Editing a nanobody against a response regulator domain

The starting design is a nanobody that sits across a helix and neighbouring loops of its target, a response regulatory domain-containing protein from Planctomycetota.

Target: MAIRIIVAEDHTLIRETLSKFLQQEEDLEVVGQAADGDAAMELTEQLQPDVVLMDVSMPPVLSGLEATRWICRTWPQVKVIALSMYANKPYVTEMLKAGARGYVLKDADFDELLSAIRTVAEGKTYVSSAVNVGAANGG

Starting design: QVQLQESGGGLVQAGGSLRLSCAVSGITFSRAIMYWYRQAPGKQRELVAIIYNGGPEGYADSAKGRFTISRDNTKNTVYLQMDNLKPEDTAVYYCNAENSGGNYWGQGTQVTVSS

Predicted complex (target, then binder):
């Protein structure tokens, strides 16, 4: 069975490009596309995907964080991967606290995104290596 | 210093072709998402094409089938091959690089398509 994915990204061209490339993988299926956090929550309820790719920079501000928190609280089986240009520790920490199981930089190699999706679908956590999530207490 | 330098713009008749280039320095090019935007007079800047490192490229509906984005990581350069140009493609074309360190813009190159 394919990993069922919702892509949440506000830029239509970027969202369609990501979706097209992901669908070329035989083990992946894009089942929905969302342009904002509200749509991501609605489609997640409707479609019950395995993974939601959540662009954290979607307007309005904090839309992606709040959608992640809601999705992860409401449907714990749904795994959220944050897509972000921000490597800053507070952004990463807040997304993981909200329940995201993955944090991938948008400038990463696309093969890294594929690996993150497969890793998170297995129930593991994935954080891009360029992001330093303070492993020490208090970070 | 991050620098993006577009070249290859100019005046061309409808149906013609141009190849835009954007040379990038001051960042790790292989870790940057590269974009081409354009801005026609009196219009908002619009995304025309995107290319990820090692992977997918995407195009606006207005560019599909006519434009090809590509990159050469050995030359730190992104290209936009524009074929079958139309007067409505007249715009300033901007190269844009994005990575975790920032978002960087070129100065733009004018493309003018005459009928």
């Amino acid at each position: 069975m394919a990993i069922r994915i919702i892509v949440a990204e506000d830029h239509t061209l970027i969202r369609e490009t990501l979706s097209k490339f992901l669908q070329q993988e035989e083990d992946l299926e894009v089942v929905g596309q969302a342009a904002d956090g509200d749509a991501a929550m609605e489609l997640t309820e409707q479609l019950q995907p395995d993974v939601v790719l959540m662009d954290v920079s979607m307007p309005p501000v904090l839309s992606g964080l709040e959608a992640t928190r809601w999705i992860c609280r409401t449907w714990p089986q749904v795994k959220v991967i944050a897509l972000s240009m921000y490597a800053n520790k507070p952004y990463v920490t807040e997304m993981l606290k909200a329940g995201a199981r993955g944090y991938v930089l948008k400038d990463a190699d696309f093969d890294e995104l594929l690996s993150a999706i497969r890793t998170v679908a297995e129930g593991k956590t994935y954080v891009s290596s360029a992001v330093n999530v303070g492993a020490a207490n208090g970070g | 210093q991050v620098q993006l330098q577009e070249s290859g713009g100019g005046l061309v008749q409808a149906g013609g072709s141009l190849r835009l280039s954007c040379a990038v320095s001051g960042i790790t090019f292989s870790r940057a998402i590269m974009y081409w935007y354009r801005q026609a007079p009196g219009k908002q800047r619009e995304l025309v094409a995107i290319i990820y490192n090692g992977g997918p490229e995407g195009y606006a509906d207005s560019a599909k089938g006519r434009f090809t984005i590509s990159r050469d990581n050995t030359k730190n350069t992104v290209y936009l091959q524009m074929d079958n140009l139309k007067p409505e493609d007249t715009a300033v074309y901007y190269c844009n690089a994005e990575n975790s360190g920032g978002n960087y813009w070129g100065q733009g190159t004018q493309v003018t398509v005459s009928s």

Numbering runs sequentially along each chain, without an antibody scheme. The binder's framework Leu47 and CDR2 Ile50 meet target Leu13, while its Pro56 rests against target Phe21 and Phe110. CDR1 and CDR3 reach the target loops bearing Met85 and Asp107. All structures and outcomes here are computed, not measured. Each variant edits the parent, the best design so far.

Does predicted binding rise after changing isoleucine 50 to valine and tyrosine 52 to phenylalanine, both in CDR2?

Result: Yes, greatly. Tyr52 only grazed the target helix, whereas Phe52 packs against its Ile14, Thr17 and Leu18, a largely nonpolar patch that may disfavor a hydroxyl. Val50 keeps target Leu13 but releases Ile14. Binder Asn53 gains contacts with target Ala108 and Asp109, and a backbone hydrogen bond with Phe110. The edits share the credit, and both carry forward.

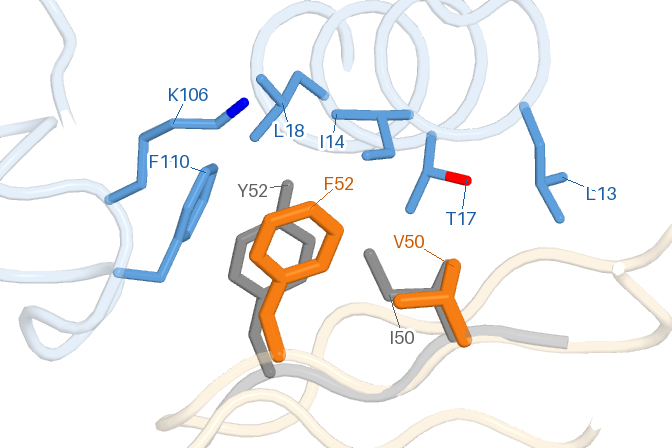
Isoleucine 50 to valine and tyrosine 52 to phenylalanine, with old side chains gray, new ones orange and target residues, including Leu13, Ile14, Thr17 and Leu18, blue. Only one of the repeated predictions is pictured each time, with dashes for its possible hydrogen bonds; the text counts only contacts that most of the models share.

Does changing asparagine 53 to glutamine, in CDR2, improve predicted binding?

Result: No, it worsens. Gln53 bonds to the backbone of target Asp109 but loses the bond with Phe110, and CDR3 loosens its hold on target Asp107. The extra length probably misplaces the loop.

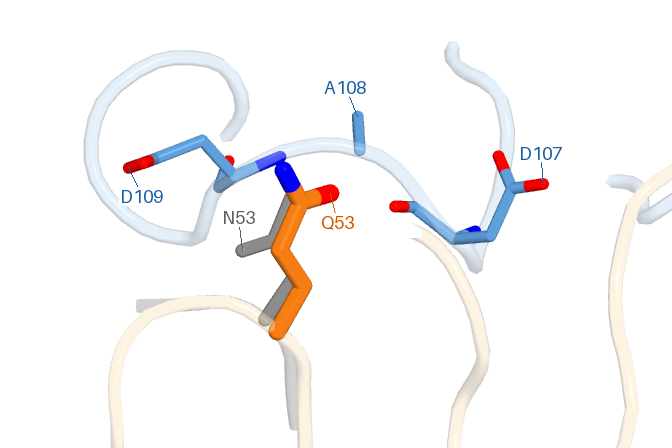
Asparagine 53 to glutamine, beside target Asp107, Ala108 and Asp109.

Is modelled binding tighter or looser after serine 100 to threonine, in CDR3?

Result: Tighter. Thr100 keeps serine's hydrogen bonds to target Asp107 and adds packing against Met85 and Leu105, plausibly through its extra methyl. Binder Asn53 also gains a bond to that aspartate's backbone. This becomes the parent.

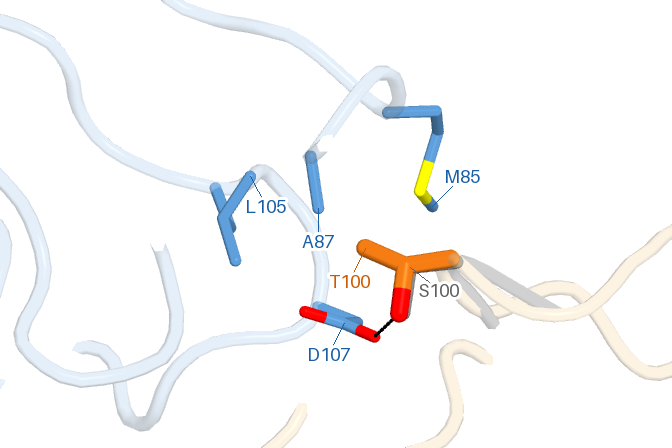
Serine 100 to threonine, beside target Met85, Leu105 and Asp107.

Imagine changing only proline 56 to leucine, in CDR2. How would predicted affinity compare?

Result: Much lower. Proline lay against target Phe21 and Phe110; with leucine, no reliable pose emerges. Both are nonpolar, so proline's compact, rigid ring probably matters.

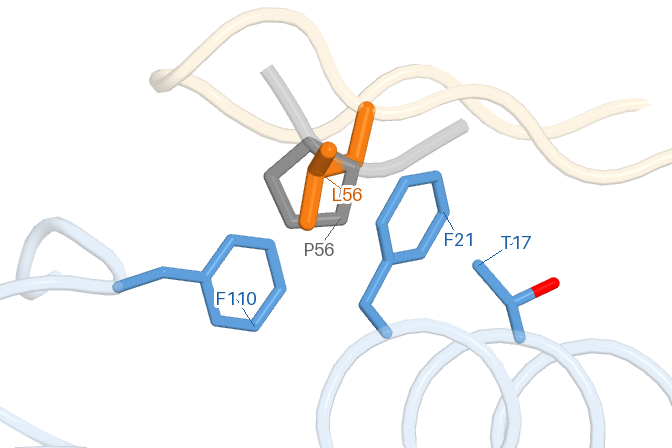
Proline 56 to leucine, beside target Phe21 and Phe110.

Does computed binding rise after glycine 54 to lysine, in CDR2?

Result: No, it falls sharply. Glycine skimmed target Asp109, and lysine forms a salt bridge with it. However, the binder loses contacts with target His11, Met85 and Ala108, suggesting that accommodating the side chain shifts the interface.

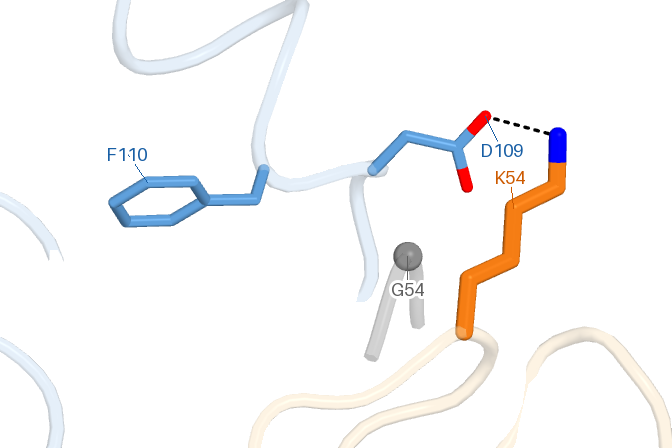
Glycine 54 to lysine, beside target Asp109 and Phe110.

Do arginine 31 to asparagine, in CDR1, and phenylalanine 52 to tyrosine improve predicted binding?

Result: No, it is far worse. Neutral Asn31 forfeits arginine's salt bridge with target Asp107, Tyr52 hardly meets the helix, and binder Asn53 loses several contacts. Either edit could be responsible.

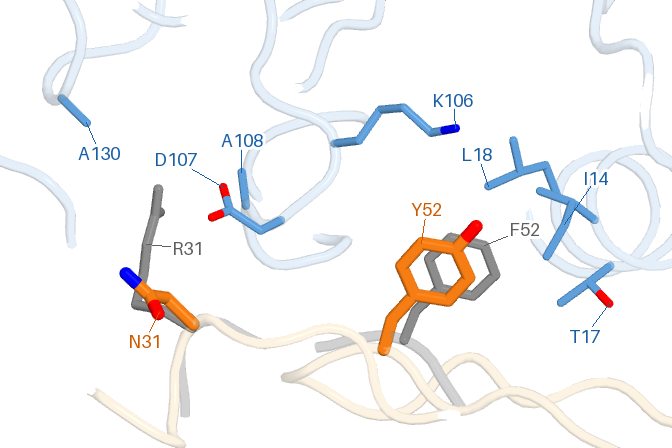
Arginine 31 to asparagine and phenylalanine 52 to tyrosine, beside target Ile14, Thr17, Leu18 and Asp107.

Is modelled binding tighter or looser after asparagine 53 to arginine?

Result: Much looser. Arg53 forms a salt bridge with target Asp109 but gives up the backbone bond with Phe110, while binder Thr100 loses its bonds to target Asp107. As with glutamine, a longer side chain seems to disturb the fit.

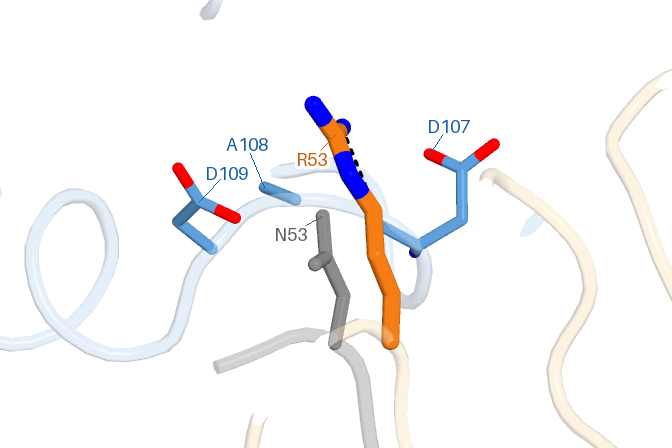
Asparagine 53 to arginine, beside target Asp107, Ala108 and Asp109.

Suppose the only edit is glutamate 98 to proline, in CDR3. How would predicted affinity compare?

Result: Far lower, and the binder's placement becomes uncertain. Glu98 packed against target Met85. Proline restricts the backbone and lacks an amide hydrogen, so it may distort CDR3.

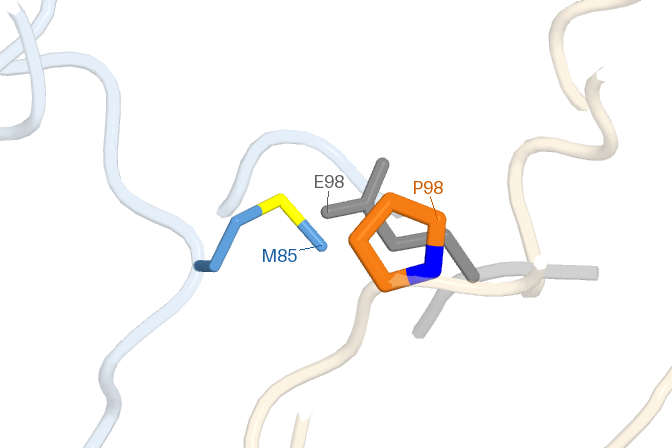
Glutamate 98 to proline, beside target Met85.

Does predicted binding rise after threonine 100 to tryptophan?

Result: No, it drops steeply. Trp100 only brushes target Met85 and Asp107, losing threonine's packing and hydrogen bonds. The site apparently accepts an added methyl but not a bulky ring.

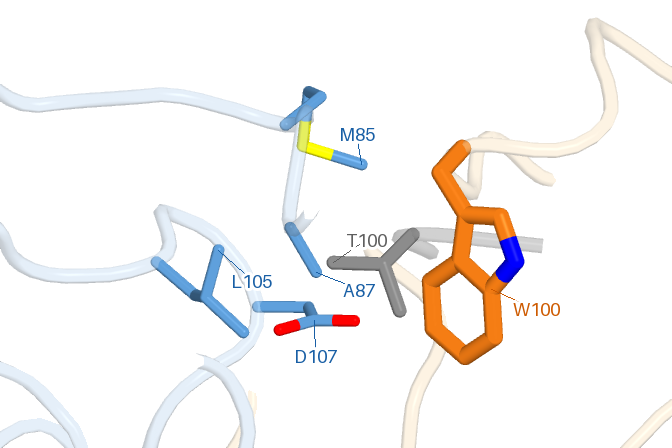
Threonine 100 to tryptophan, beside target Met85, Leu105 and Asp107.

Do arginine 31 to valine and proline 56 to arginine improve computed binding?

Result: No, it is much worse, with no dependable pose. One edit removes the charge paired with target Asp107; the other replaces the ring against target Phe21 and Phe110 with a long, charged chain. Their effects cannot be separated.

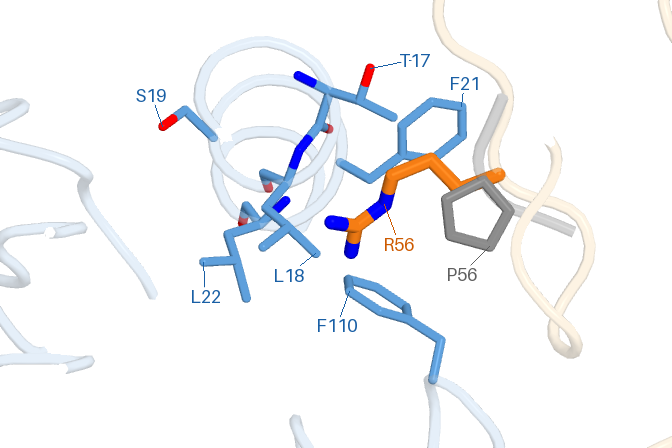
Proline 56 to arginine, with the variant overlaid on the parent's pose, near target Leu18, Phe21 and Phe110.

Is modelled binding tighter or looser after glutamate 57 to threonine, in CDR2?

Result: Neither, really. Both residues bond to target Lys20 through their backbone, which may explain the tolerance. Binder Thr100 loses its side-chain bond to target Asp107 at little apparent cost. The parent stays.

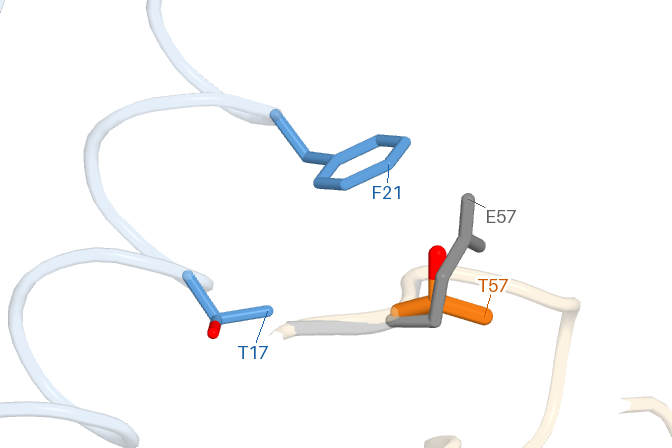
Glutamate 57 to threonine, beside target Thr17 and Phe21.

Imagine changing both glutamate 57 and glutamate 98 to tyrosine. How would predicted affinity compare?

Result: Lower. Tyr57 keeps the bond to target Lys20 and adds packing on Phe21, while Tyr98 still meets target Met85. Yet binder Ile33 and Asn53 lose contacts around target Asp107 and Ala108. The added bulk may shift the binder, though neither edit is isolated.

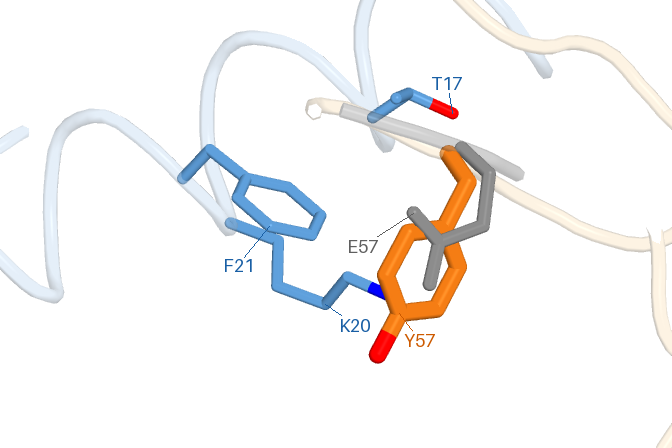
Glutamate 57 to tyrosine, beside target Thr17, Lys20 and Phe21.

Does predicted binding rise after tyrosine 59 to valine, in CDR2?

Result: Yes, it rises. Both side chains only skim target Leu13. Binder Glu57 gains packing on target Phe21, but binder Asp61 approaches the like-charged target Glu16, so the contacts do not clearly explain the gain. Val59 carries forward.

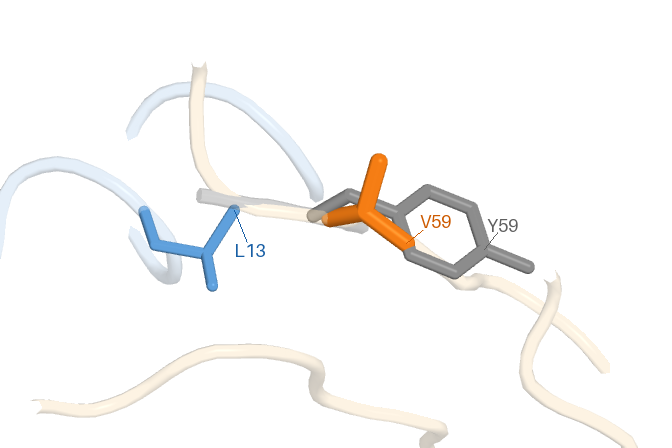
Tyrosine 59 to valine, beside target Leu13.

Does phenylalanine 52 to glycine improve computed binding?

Result: No, it is far worse, and no convincing pose remains. Glycine leaves nothing to cover target Ile14, Thr17 and Leu18, suggesting that the phenyl ring anchors this patch.

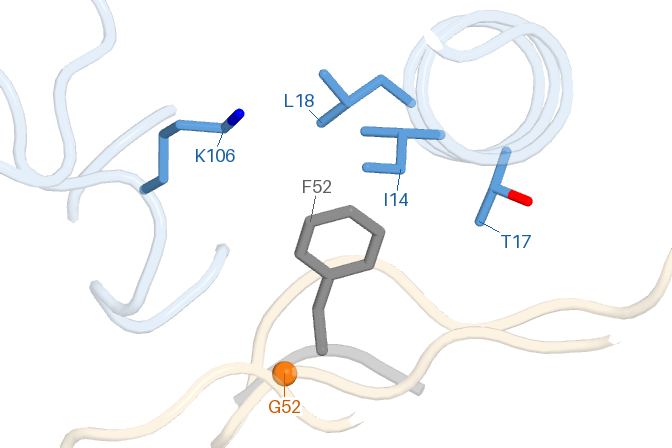
Phenylalanine 52 to glycine, beside target Ile14, Thr17 and Leu18.

Is modelled binding tighter or looser after isoleucine 33 to tryptophan, in CDR1?

Result: Much looser. Isoleucine packed against target Met85 and Lys106. Tryptophan trades Met85 for Leu83 and Asp107 and bonds to the target loop's backbone, but binder Glu57 loses target Lys20 and Phe21. The large ring may lever CDR2 away.

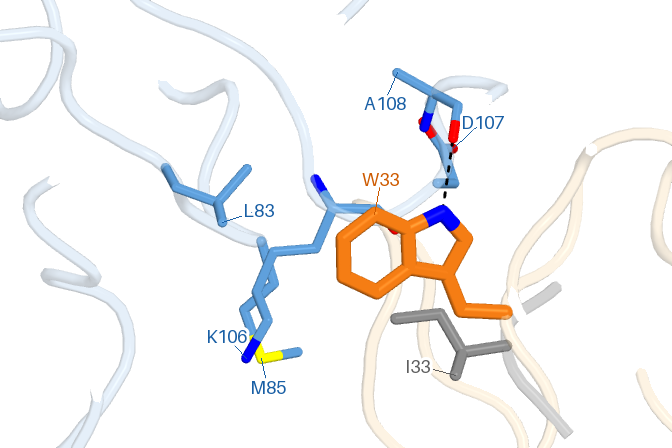
Isoleucine 33 to tryptophan, beside target Leu83, Met85, Lys106 and Asp107.

Suppose the only edit is proline 56 to asparagine. How would predicted affinity compare?

Result: Lower. Asn56 still touches target Phe21 and Phe110, but binder Asn53 loses its contacts with target Ala108, Asp109 and Phe110. Proline probably holds CDR2 in shape.

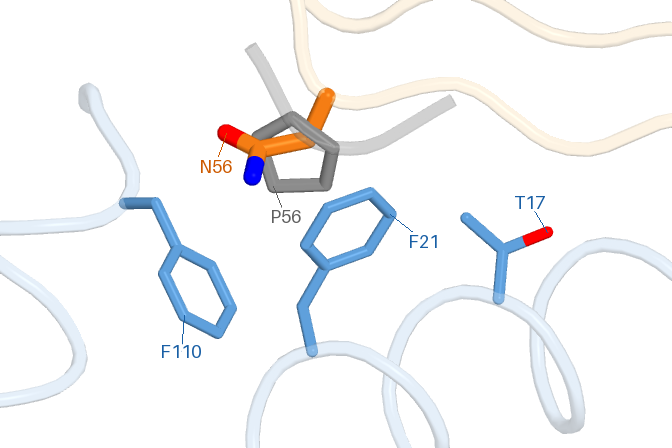
Proline 56 to asparagine, beside target Phe21 and Phe110.

The best design overall carries Val50, Phe52, Val59 and Thr100. It has a confidently modelled interface and far better predicted binding than the start.

Final design: QVQLQESGGGLVQAGGSLRLSCAVSGITFSRAIMYWYRQAPGKQRELVAVIFNGGPEGVADSAKGRFTISRDNTKNTVYLQMDNLKPEDTAVYYCNAENTGGNYWGQGTQVTVSS

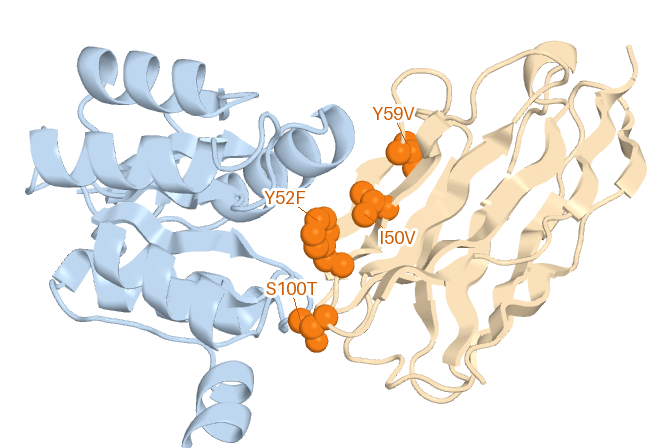
The final complex, with the target pale blue, the binder pale orange and side chains that differ from the start as orange spheres.

Against the target's helix, the predictions favor nonpolar binder residues: Phe52 over target Ile14, Thr17 and Leu18, with Val50 alongside, and rigid Pro56 against target Phe21 and Phe110. Binder position 59 does better with valine than tyrosine, while position 57, bonding through its backbone, tolerates threonine.

Along the target's loops, the predictions favor modest side chains: binder Ile33, Asn53 with its backbone bond to target Phe110, Gly54, and Thr100 touching target Met85, Leu105 and Asp107. Binder Arg31, paired with that aspartate, looks worth keeping, though it is never edited alone.

The predictions disfavor tryptophan at binder positions 33 and 100, proline at 98, and losing the ring at 52 or 56. They also disfavor reaching for target Asp109 with long, positive side chains, whose salt bridges come with lost contacts elsewhere.